The target is a toxin from Alteromonadales, or possibly one domain of it.

Target sequence: MSEYTLSNRAVDDLTRIYQYTVADFGIEQADAYLNGMQECFNLLASKPKIANNVTDIRAGYLRYLYRKHSIFFKVRTKDIFIVRVLHQQMKYELHLTS

Starting antibody Fv, with the heavy and light chains each numbered sequentially: VH: EVQLVESGGGLIQPGGSLRLSCAASGLTHRFRYHSWVRQAPGKGLEWVSVILIFGFTMYADSVKGRFTISRDNSKNTLYLQMNSLRAEDTAVYYCARSDGGSESWGQGTLVTVSS VL: DIQMTQSPSSLSASVGDRVTITCQASQDIENEVNWYQQKPGKAPKLLIYDASSLYTGVPSRFSGSGSGTDFTFTISSLQPEDIATYYCQQSYIVMLTFGQGTRLEIK

Backbone model:
């Protein structure tokens, strides 16, 4: 069974993305963007190897670009763990400290 | 101020279905979580399900495939559809809402699953 | 999933006593722990969030500490109105699991 789990920091990231997208592009666009993101989470849970390894920054982290945002996650025994969802232009090494 | 009121609890036989409602009053359009938490008589708190502002849902393993969380934003109401009920689902069901600076809980509604 | 193991399961203390309850997470959850108070027949109330931050309106005799996997909740001077069951909860992942609870009684 391929599943994903969200960290609370990732929930905050997605909430800010949703709110920003509603403000700039309206509810329909925001819903479509987040629905696509969820489909992407499901894809990554089933095929994590399509993501890039960023171990040189943080051990065990993978990165996948979905449109304007990078999805950072770890593979666990029974699922993938979505750690952060950051804008692609952010210096993400500064935001991946644990 | 957000006030939460649960309803829809009652006595049901095993295998039956119930729909719980959680009506929110007051002005709020910001939240991180809108969730269901249950407590069996004499037992601790158990997280059941959550819906996020952007529509994502998550469930405890014990209820996956049987329970469905949903909401009607026009009525500011959260729902929990409970199917294939079992004796171990007997509990007081609370709804809870967390926003950026506060947390609100309802007073709970009792669901009893018994033949 | 993240399991939260809380201890003790119950305790009795006198008014004025210092009370300590501990909670251990099954994995590193940074400081993402909440503490709740629940009185009989009532919904839980949030007391502490992010391991050590007091929720609005909560008396200063309540405190929390810890990080990683080991967390502590303290009542510095027990008051009669503090009779309740106390729960820790992890908030590191969206599946917001609770500890088993600690029932606190006055001697």
């Amino acid at each position: 069974m391929s599943e994903y789990t969200l960290s609370n920091r990732a929930v905050d990231d997605l909430t800010r993305i949703y709110q920003y997208t509603v403000a700039d592009f309206g509810i329909e666009q925001a819903d479509a963007y987040l629905n696509g993101m969820q489909e992407c989470f499901n894809l990554l849970a089933s095929k994590p190897k399509i993501a890039n390894n960023v171990t040189d920054i943080r051990a065990g982290y993978l990165r996948y670009l979905y449109r304007k945002h990078s999805i950072f996650f770890k593979v666990r025994t029974k699922d993938i763990f979505i750690v952060r969802v950051l804008h692609q232009q952010m210096k993400y090494e500064l935001h991946l400290t644990s | 101020e957000v006030q939460l009121v649960e309803s829809g609890g009652g006595l049901i036989q095993p295998g039956g279905s119930l729909r719980l409602s959680c009506a929110a009053s007051g002005l709020t359009h910001r939240f991180r979580y809108h969730s269901w938490v249950r407590q069996a008589p004499g037992k601790g708190l158990e997280w059941v399900s959550v819906i996020l502002i952007f529509g994502f849902t998550m469930y405890a393993d014990s209820v996956k495939g049987r329970f469905t969380i949903s909401r009607d934003n026009s009525k500011n109401t959260l729902y929990l559809q409970m199917n294939s009920l079992r004796a171990e689902d007997t509990a007081v069901y609370y709804c809870a809402r967390s926003d950026g600076g506060s947390e609100s809980w309802g007073q709970g509604t009792l669901v009893t699953v018994s033949s | 999933d993240i399991q939260m193991t809380q201890s003790p399961s119950s305790l009795s203390a006198s008014v004025g006593d210092r009370v300590t309850i501990t909670c251990q997470a099954s994995q590193d959850i940074e400081n993402e722990v909440n503490w709740y108070q629940q009185k009989p027949g009532k919904a839980p109330k949030l007391l502490i969030y992010d391991a050590s931050s007091l929720y609005t309106g909560v008396p200063s005799r309540f405190s929390g500490s810890g990080s990683g996997t080991d967390f502590t909740f303290t009542i510095s001077s027990l008051q009669p109105e503090d009779i309740a069951t106390y729960y820790c909860q992890q908030s590191y992942i969206v599946m917001l699991t609770f500890g088993q609870g600690t029932r606190l009684e006055i001697k």

Every structure and binding outcome here comes from computation, and none has been measured.

Problem: The starting design is the first reference, the best design so far against which a mutant is judged. Its heavy Phe56, in CDR-H2, packs against the target's helical Leu34, Gln38 and Phe41. What does heavy Phe56Leu do?

Solution: Predicted affinity is about unchanged, so the reference stays. Leucine keeps Gln38 and trades the other partners for target Tyr4 and Leu6. These new contacts probably compensate for the lost ones.

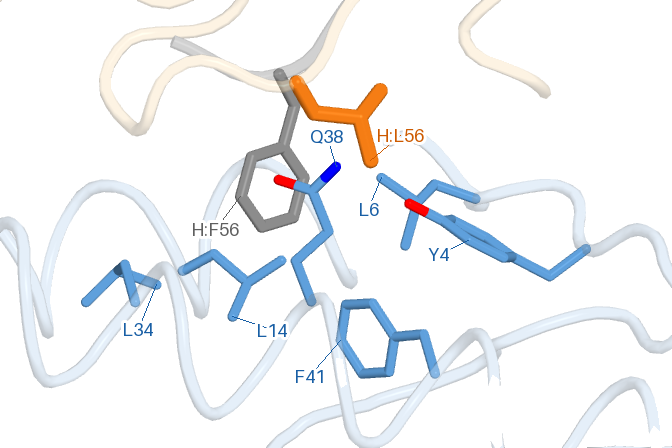
Heavy Phe56Leu is shown with target Tyr4, Leu6, Leu34, Gln38 and Phe41, the old side chain in gray, the new in orange and the target in blue. The close-ups each come from a single predicted structure, whose polar contacts are dashed; only those that persist from model to model count as bonds in the text.

Problem: Heavy Leu52, also in CDR-H2, rests on Val11 in a target helix. How does heavy Leu52Glu fare?

Solution: It is predicted to bind worse and is dropped. No reliable pose emerges, but a carboxylate is likely costly to bury against valine, which offers it no polar partner.

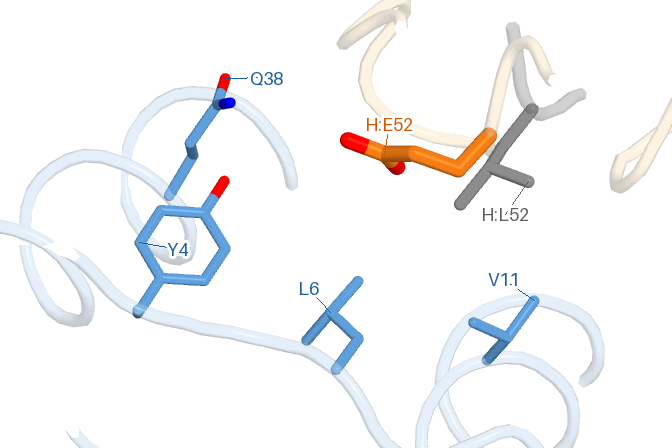
Heavy Leu52Glu is shown with target Tyr4, Leu6, Val11 and Gln38.

Problem: Heavy Phe54 in CDR-H2 lies against the target's helical Leu14, Thr15, Tyr18 and Leu34. Light Ile93 in CDR-L3 lies against the strand residues Thr5 and Phe81. What follows from heavy Phe54Val with light Ile93His?

Solution: Predicted affinity decreases, and neither edit is kept. The complex cannot be modelled with confidence. Valine may be too small for the ring's place, and histidine may pack differently from isoleucine, but their effects cannot be separated.

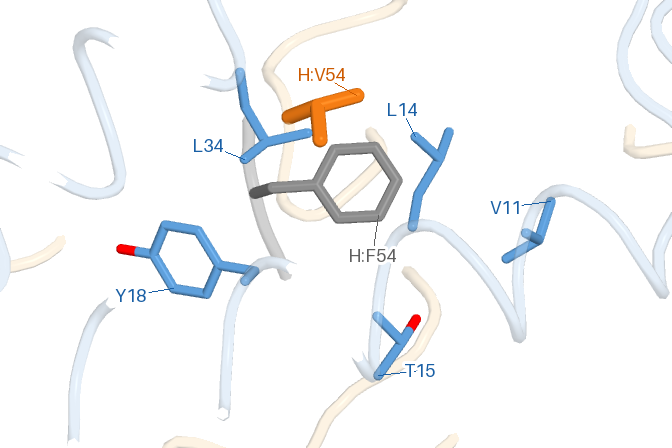
Heavy Phe54Val is shown with target Val11, Leu14, Thr15, Tyr18 and Leu34.

Problem: Light Ser91 in CDR-L3 has a backbone hydrogen bond with target Asn8, while heavy Leu52 covers target Val11. What is the effect of heavy Leu52Ser with light Ser91Trp?

Solution: The pair is computed to be highly unfavorable and is discarded. With no dependable pose, the cause is uncertain. Serine could leave Val11 uncovered, tryptophan could crowd Asn8, or both.

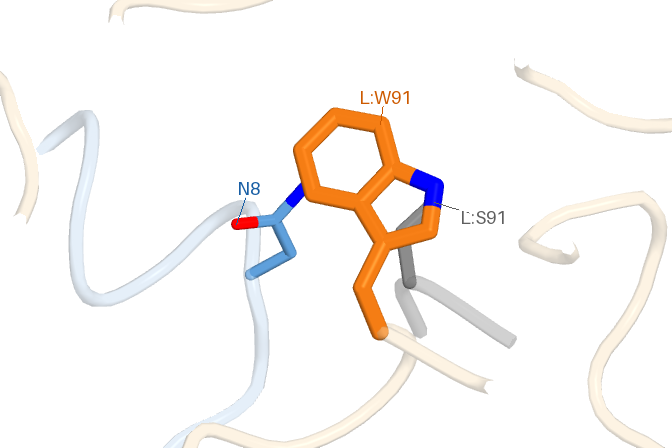
Light Ser91Trp is shown with target Asn8.

Problem: Heavy Phe54 sits on the largely nonpolar patch around target Leu14, Tyr18 and Leu34. What happens with heavy Phe54Glu?

Solution: The edit is predicted to impair binding severely, and phenylalanine stays. The binder's placement becomes uncertain. Glutamate presumably gives up the ring's broad packing while bringing charge onto a greasy surface.

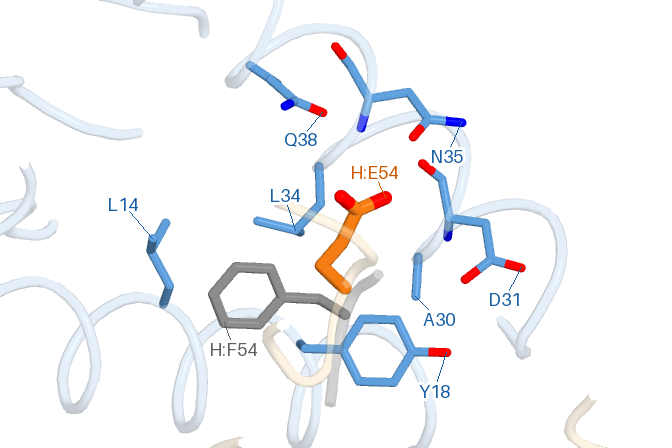
Heavy Phe54Glu is shown with target Leu14, Tyr18, Asp31, Leu34 and Gln38.

Problem: Light Glu30 in CDR-L1 forms a salt bridge with the target's helical Arg9. How does light Glu30Tyr compare?

Solution: It is predicted to be harmless but brings no gain, so it is not adopted. The bridge disappears, and tyrosine only grazes target Ser98. The ion pair may contribute little, as is common when water competes for both charges.

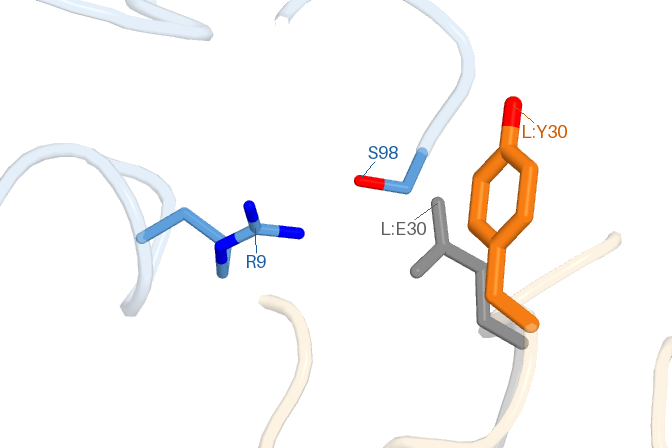
Light Glu30Tyr is shown with target Arg9 and Ser98.

Problem: Heavy Leu52 makes a hydrocarbon contact with target Val11. What does heavy Leu52Lys do to binding?

Solution: Predicted affinity decreases sharply, and the mutant is set aside without a trustworthy pose. Since glutamate also fares poorly here, the site probably disfavors charge of either sign.

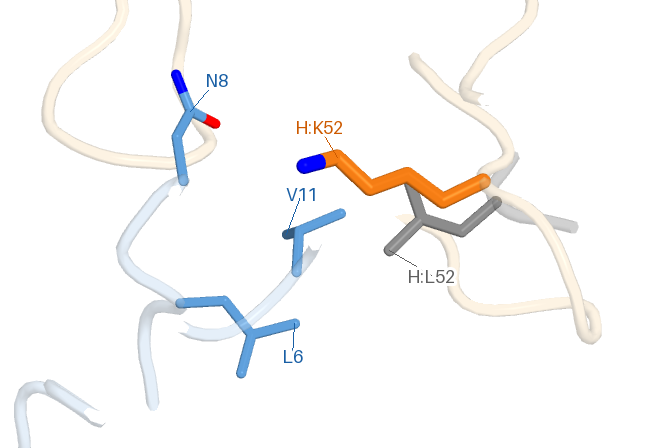
Heavy Leu52Lys is overlaid on the reference pose, with target Leu6, Asn8 and Val11.

Problem: The ring of heavy Phe54 meets target Leu14, Thr15, Tyr18 and Leu34. How does heavy Phe54Arg fare?

Solution: This mutant is predicted to bind worse, leaving the reference as it is. Its contacts cannot be assigned reliably. Arginine is large and has a flat tip, but that tip is charged and probably a poor substitute for a phenyl ring.

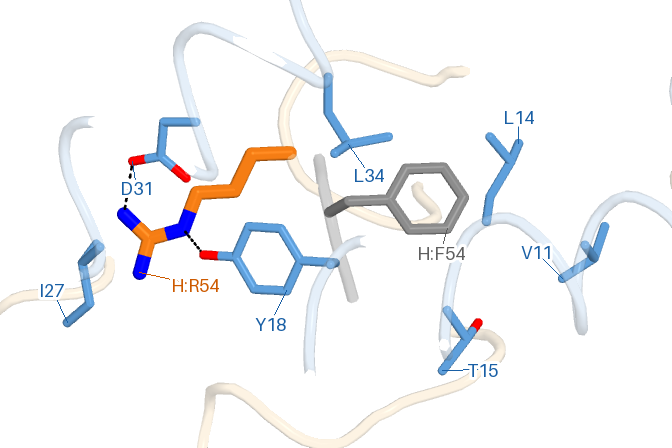
Heavy Phe54Arg is shown with target Leu14, Thr15, Tyr18, Asp31 and Leu34.

Problem: Heavy Met58 in CDR-H2 packs against Leu6 on the target's N-terminal strand. What comes of heavy Met58Tyr?

Solution: Predicted affinity increases greatly, and this mutant becomes the reference. Tyrosine both packs against target Tyr4 and hydrogen-bonds to it. A rigid ring with a polar tip likely suits this aromatic neighbor better than flexible methionine does.

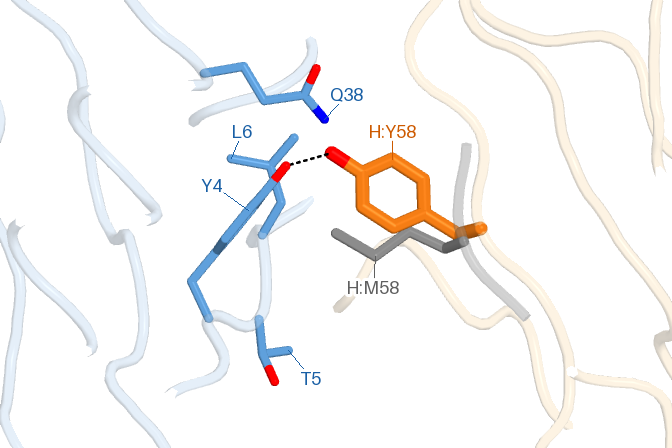
Heavy Met58Tyr is shown with target Tyr4, Thr5, Leu6 and Gln38.

Problem: In CDR-L3 of the new reference, light Met95 has no lasting target contact, and light Leu96 just brushes target Asn8. What do light Met95Lys and Leu96Tyr do together?

Solution: Predicted binding stays about level, and the pair is not carried forward. Lys95 also finds no steady partner, while Tyr96 hydrogen-bonds to Asn8. That bond may merely replace one with water, or the edits may offset each other.

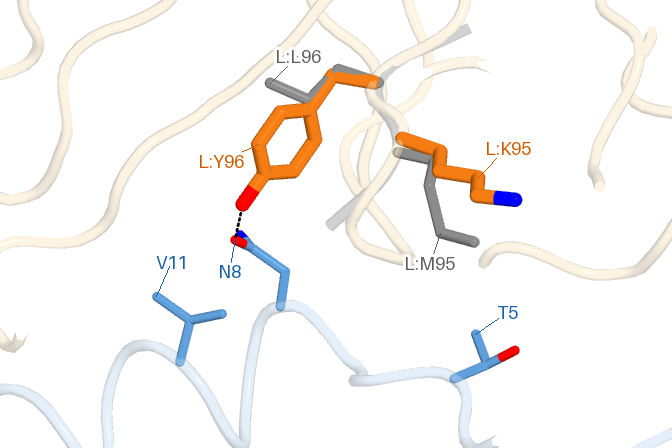
Light Met95Lys and Leu96Tyr are shown with target Thr5, Asn8 and Val11.

Problem: With heavy Tyr58 in place, heavy Phe54 still contacts target Leu14, Thr15, Tyr18 and Leu34. What does heavy Phe54Arg do in this background?

Solution: It is predicted to be very harmful and is rejected, again with no convincing pose. The added contact with target Tyr4 apparently cannot make up for losing the ring on the helical patch.

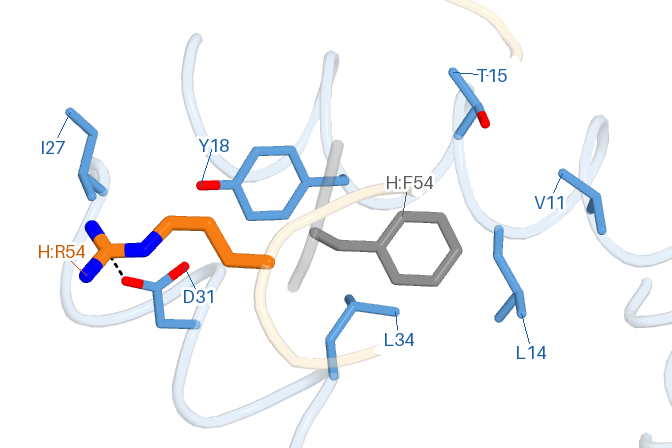
Heavy Phe54Arg is shown with target Val11, Leu14, Thr15, Tyr18 and Leu34.

Problem: Heavy Phe54 and Phe56 share target Leu34, with the former extending to Tyr18 and the latter to Gln38 and Phe41. How does heavy Phe54Arg with Phe56Ile fare?

Solution: The mutant is predicted to bind far worse, so both rings remain. No pose is well supported. Phe54Arg alone gives a similarly large predicted loss, so this says little about isoleucine at 56.

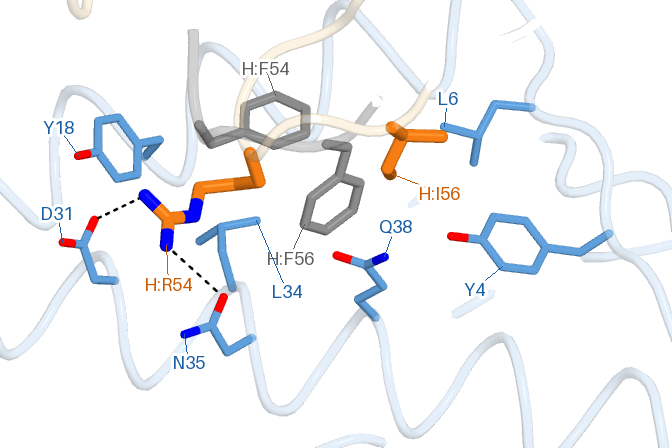
Heavy Phe54Arg and Phe56Ile are shown with target Tyr4, Leu6, Tyr18, Leu34 and Gln38.

Problem: Heavy Tyr33 in CDR-H1 hydrogen-bonds to target Asn8 in the starting design but has no steady contact in the reference. Light Leu96 barely reaches Asn8. What is the effect of heavy Tyr33Arg with light Leu96Tyr?

Solution: The pair is predicted to improve binding, and both edits enter the reference. Each new side chain only skims Asn8, and heavy Ile53 loses its packing on target Thr15, so the contacts do not explain the gain. Neither edit is tested alone, and neither can take the credit.

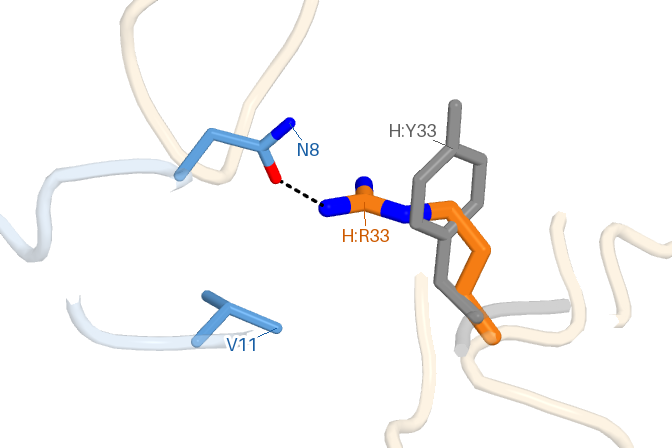
Heavy Tyr33Arg is shown with target Asn8 and Val11.

Problem: Heavy Arg32 in CDR-H1 forms a salt bridge with the target's helical Asp12 and packs on Thr15. Heavy Phe56 contacts target Leu34, Gln38 and Phe41. What follows from heavy Arg32Tyr with Phe56Ile?

Solution: Predicted affinity decreases steeply, and the reference stands. Tyr32 has no stable partner, Ile56 retains only Gln38, and the binder shifts. Heavy Arg30 and Phe31 now pack on target Tyr18, and light Asn31 hydrogen-bonds to target Arg9. However, heavy Phe54 leaves Thr15 and Tyr18, and heavy Tyr58 loses its hydrogen bond to Tyr4. Either edit, or both, may have loosened the hold that positions these rings.

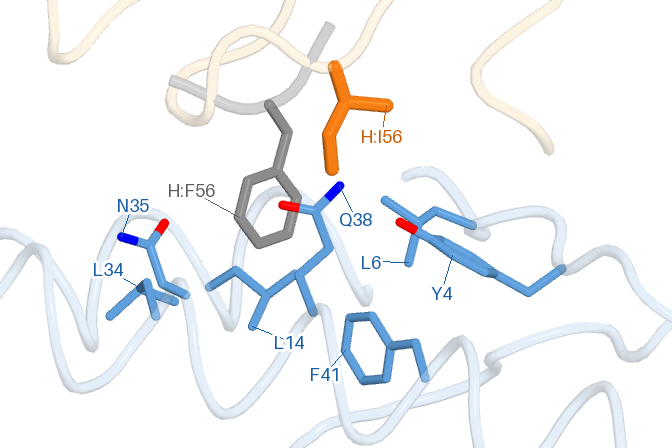
Heavy Phe56Ile is shown with target Leu6, Leu34, Gln38 and Phe41.

Problem: Heavy Phe54 spans target Leu14, Thr15, Tyr18 and Leu34. What does heavy Phe54Leu do?

Solution: The change is computed to be strongly unfavorable and is not kept. The pose is unresolved. Since leucine is nonpolar too, hydrophobicity alone seems insufficient, and the patch probably needs the ring's size and flat shape.

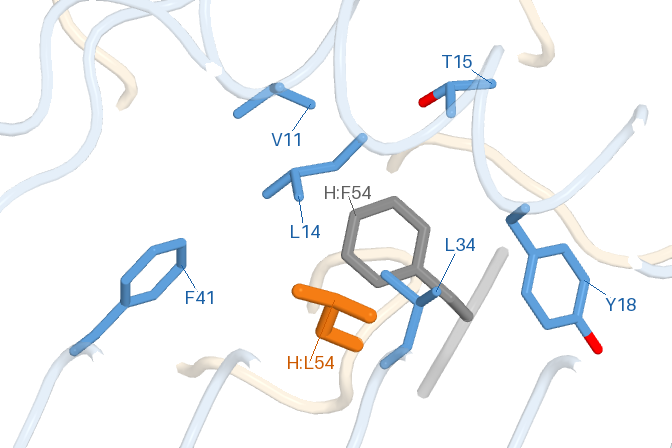
Heavy Phe54Leu is shown with target Leu14, Thr15, Tyr18, Leu34 and Phe41.

Problem: Light Ile93 packs against Thr5 and Phe81 on the target's strands. How does light Ile93Ser compare with the reference?

Solution: It is predicted to bind much worse and is dropped. Serine makes only glancing contact with target Thr5, Leu6, Ser7 and Phe81, and is probably too short to pack there. Heavy Ile53 regains target Thr15 and heavy Tyr58 picks up Leu6, apparently without compensating.

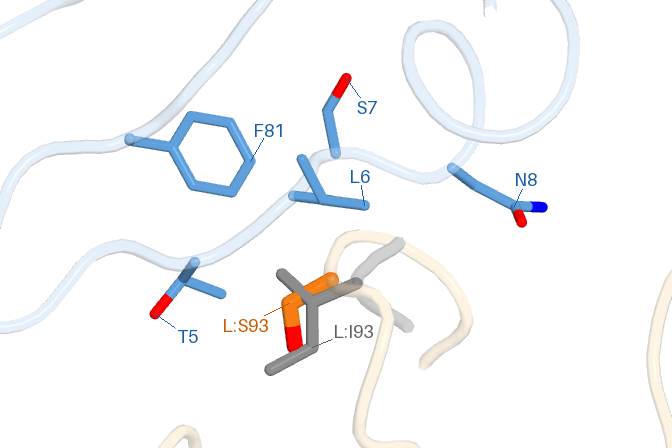
Light Ile93Ser is shown with target Thr5, Leu6, Ser7 and Phe81.

Problem: Heavy Leu52 contacts target Val11, and light Ile93 contacts target Thr5 and Phe81. What do heavy Leu52Met and light Ile93Glu do together?

Solution: The pair is computed to be roughly neutral, so the reference is retained. Met52 still covers Val11, while Glu93 keeps the packing on Thr5 and Phe81 and adds a salt bridge to target Arg76. Heavy Ile53, Phe54 and Tyr58 gain packing on target Thr15, Val11 and Leu6 respectively, but light Ser91 loses its backbone hydrogen bond with Asn8. Both new side chains seem long enough to preserve the packing, although opposing effects could be hidden.

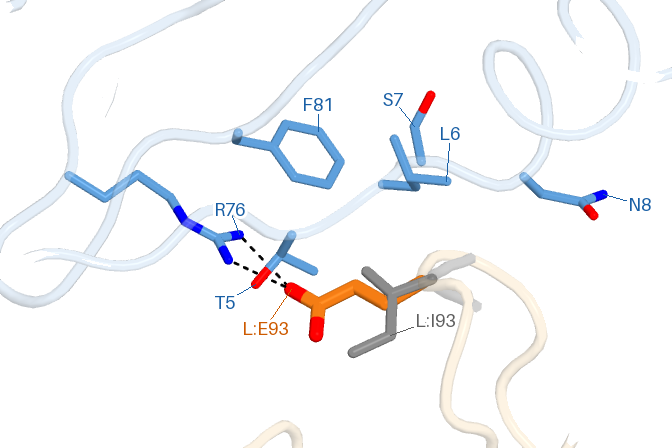
Light Ile93Glu is shown with target Thr5, Arg76 and Phe81.

The best design overall carries heavy Tyr33Arg, heavy Met58Tyr and light Leu96Tyr. It has a confidently modelled interface and is predicted to bind far better than the start.

Final sequence: VH: EVQLVESGGGLIQPGGSLRLSCAASGLTHRFRRHSWVRQAPGKGLEWVSVILIFGFTYYADSVKGRFTISRDNSKNTLYLQMNSLRAEDTAVYYCARSDGGSESWGQGTLVTVSS VL: DIQMTQSPSSLSASVGDRVTITCQASQDIENEVNWYQQKPGKAPKLLIYDASSLYTGVPSRFSGSGSGTDFTFTISSLQPEDIATYYCQQSYIVMYTFGQGTRLEIK

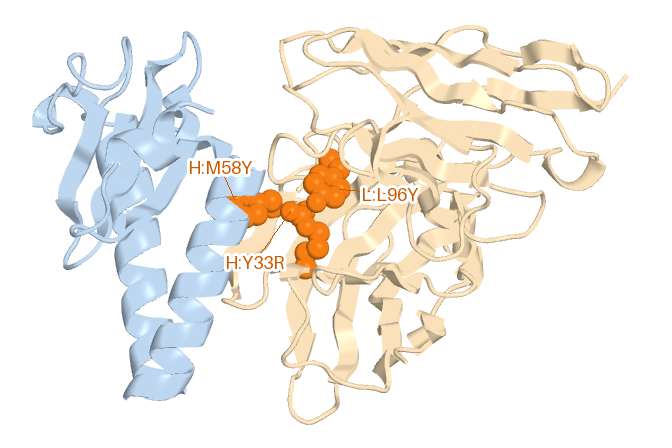
The final complex is shown with the target in pale blue, the binder in pale orange and the side chains that differ from the start as orange spheres.

Against this target, the predictions favor a nonpolar, aromatic CDR-H2. Heavy 54 wants phenylalanine on target Leu14, Thr15, Tyr18 and Leu34, and every smaller or charged replacement tried comes with a predicted loss. Heavy 52 suits leucine, or perhaps methionine, over Val11, with charge to be avoided. Heavy 56 accepts phenylalanine or, in the starting background, leucine. Tyrosine at heavy 58, packing on and hydrogen-bonding to target Tyr4, gives the clearest predicted gain.

In the modelled complex, light residues 91, 92 and 94 of CDR-L3 hold target Asn8 and Leu6 through backbone hydrogen bonds. Light 93 appears to need enough side chain to cover Thr5 and Phe81, which isoleucine and glutamate supply and serine does not. Heavy Arg32 is worth keeping opposite target Asp12 and tryptophan at light 91 calls for caution, though both lessons come from paired edits. The salt bridge from light Glu30 to target Arg9 looks dispensable, while heavy Arg33 and light Tyr96 are favored as a pair for reasons the contacts leave open.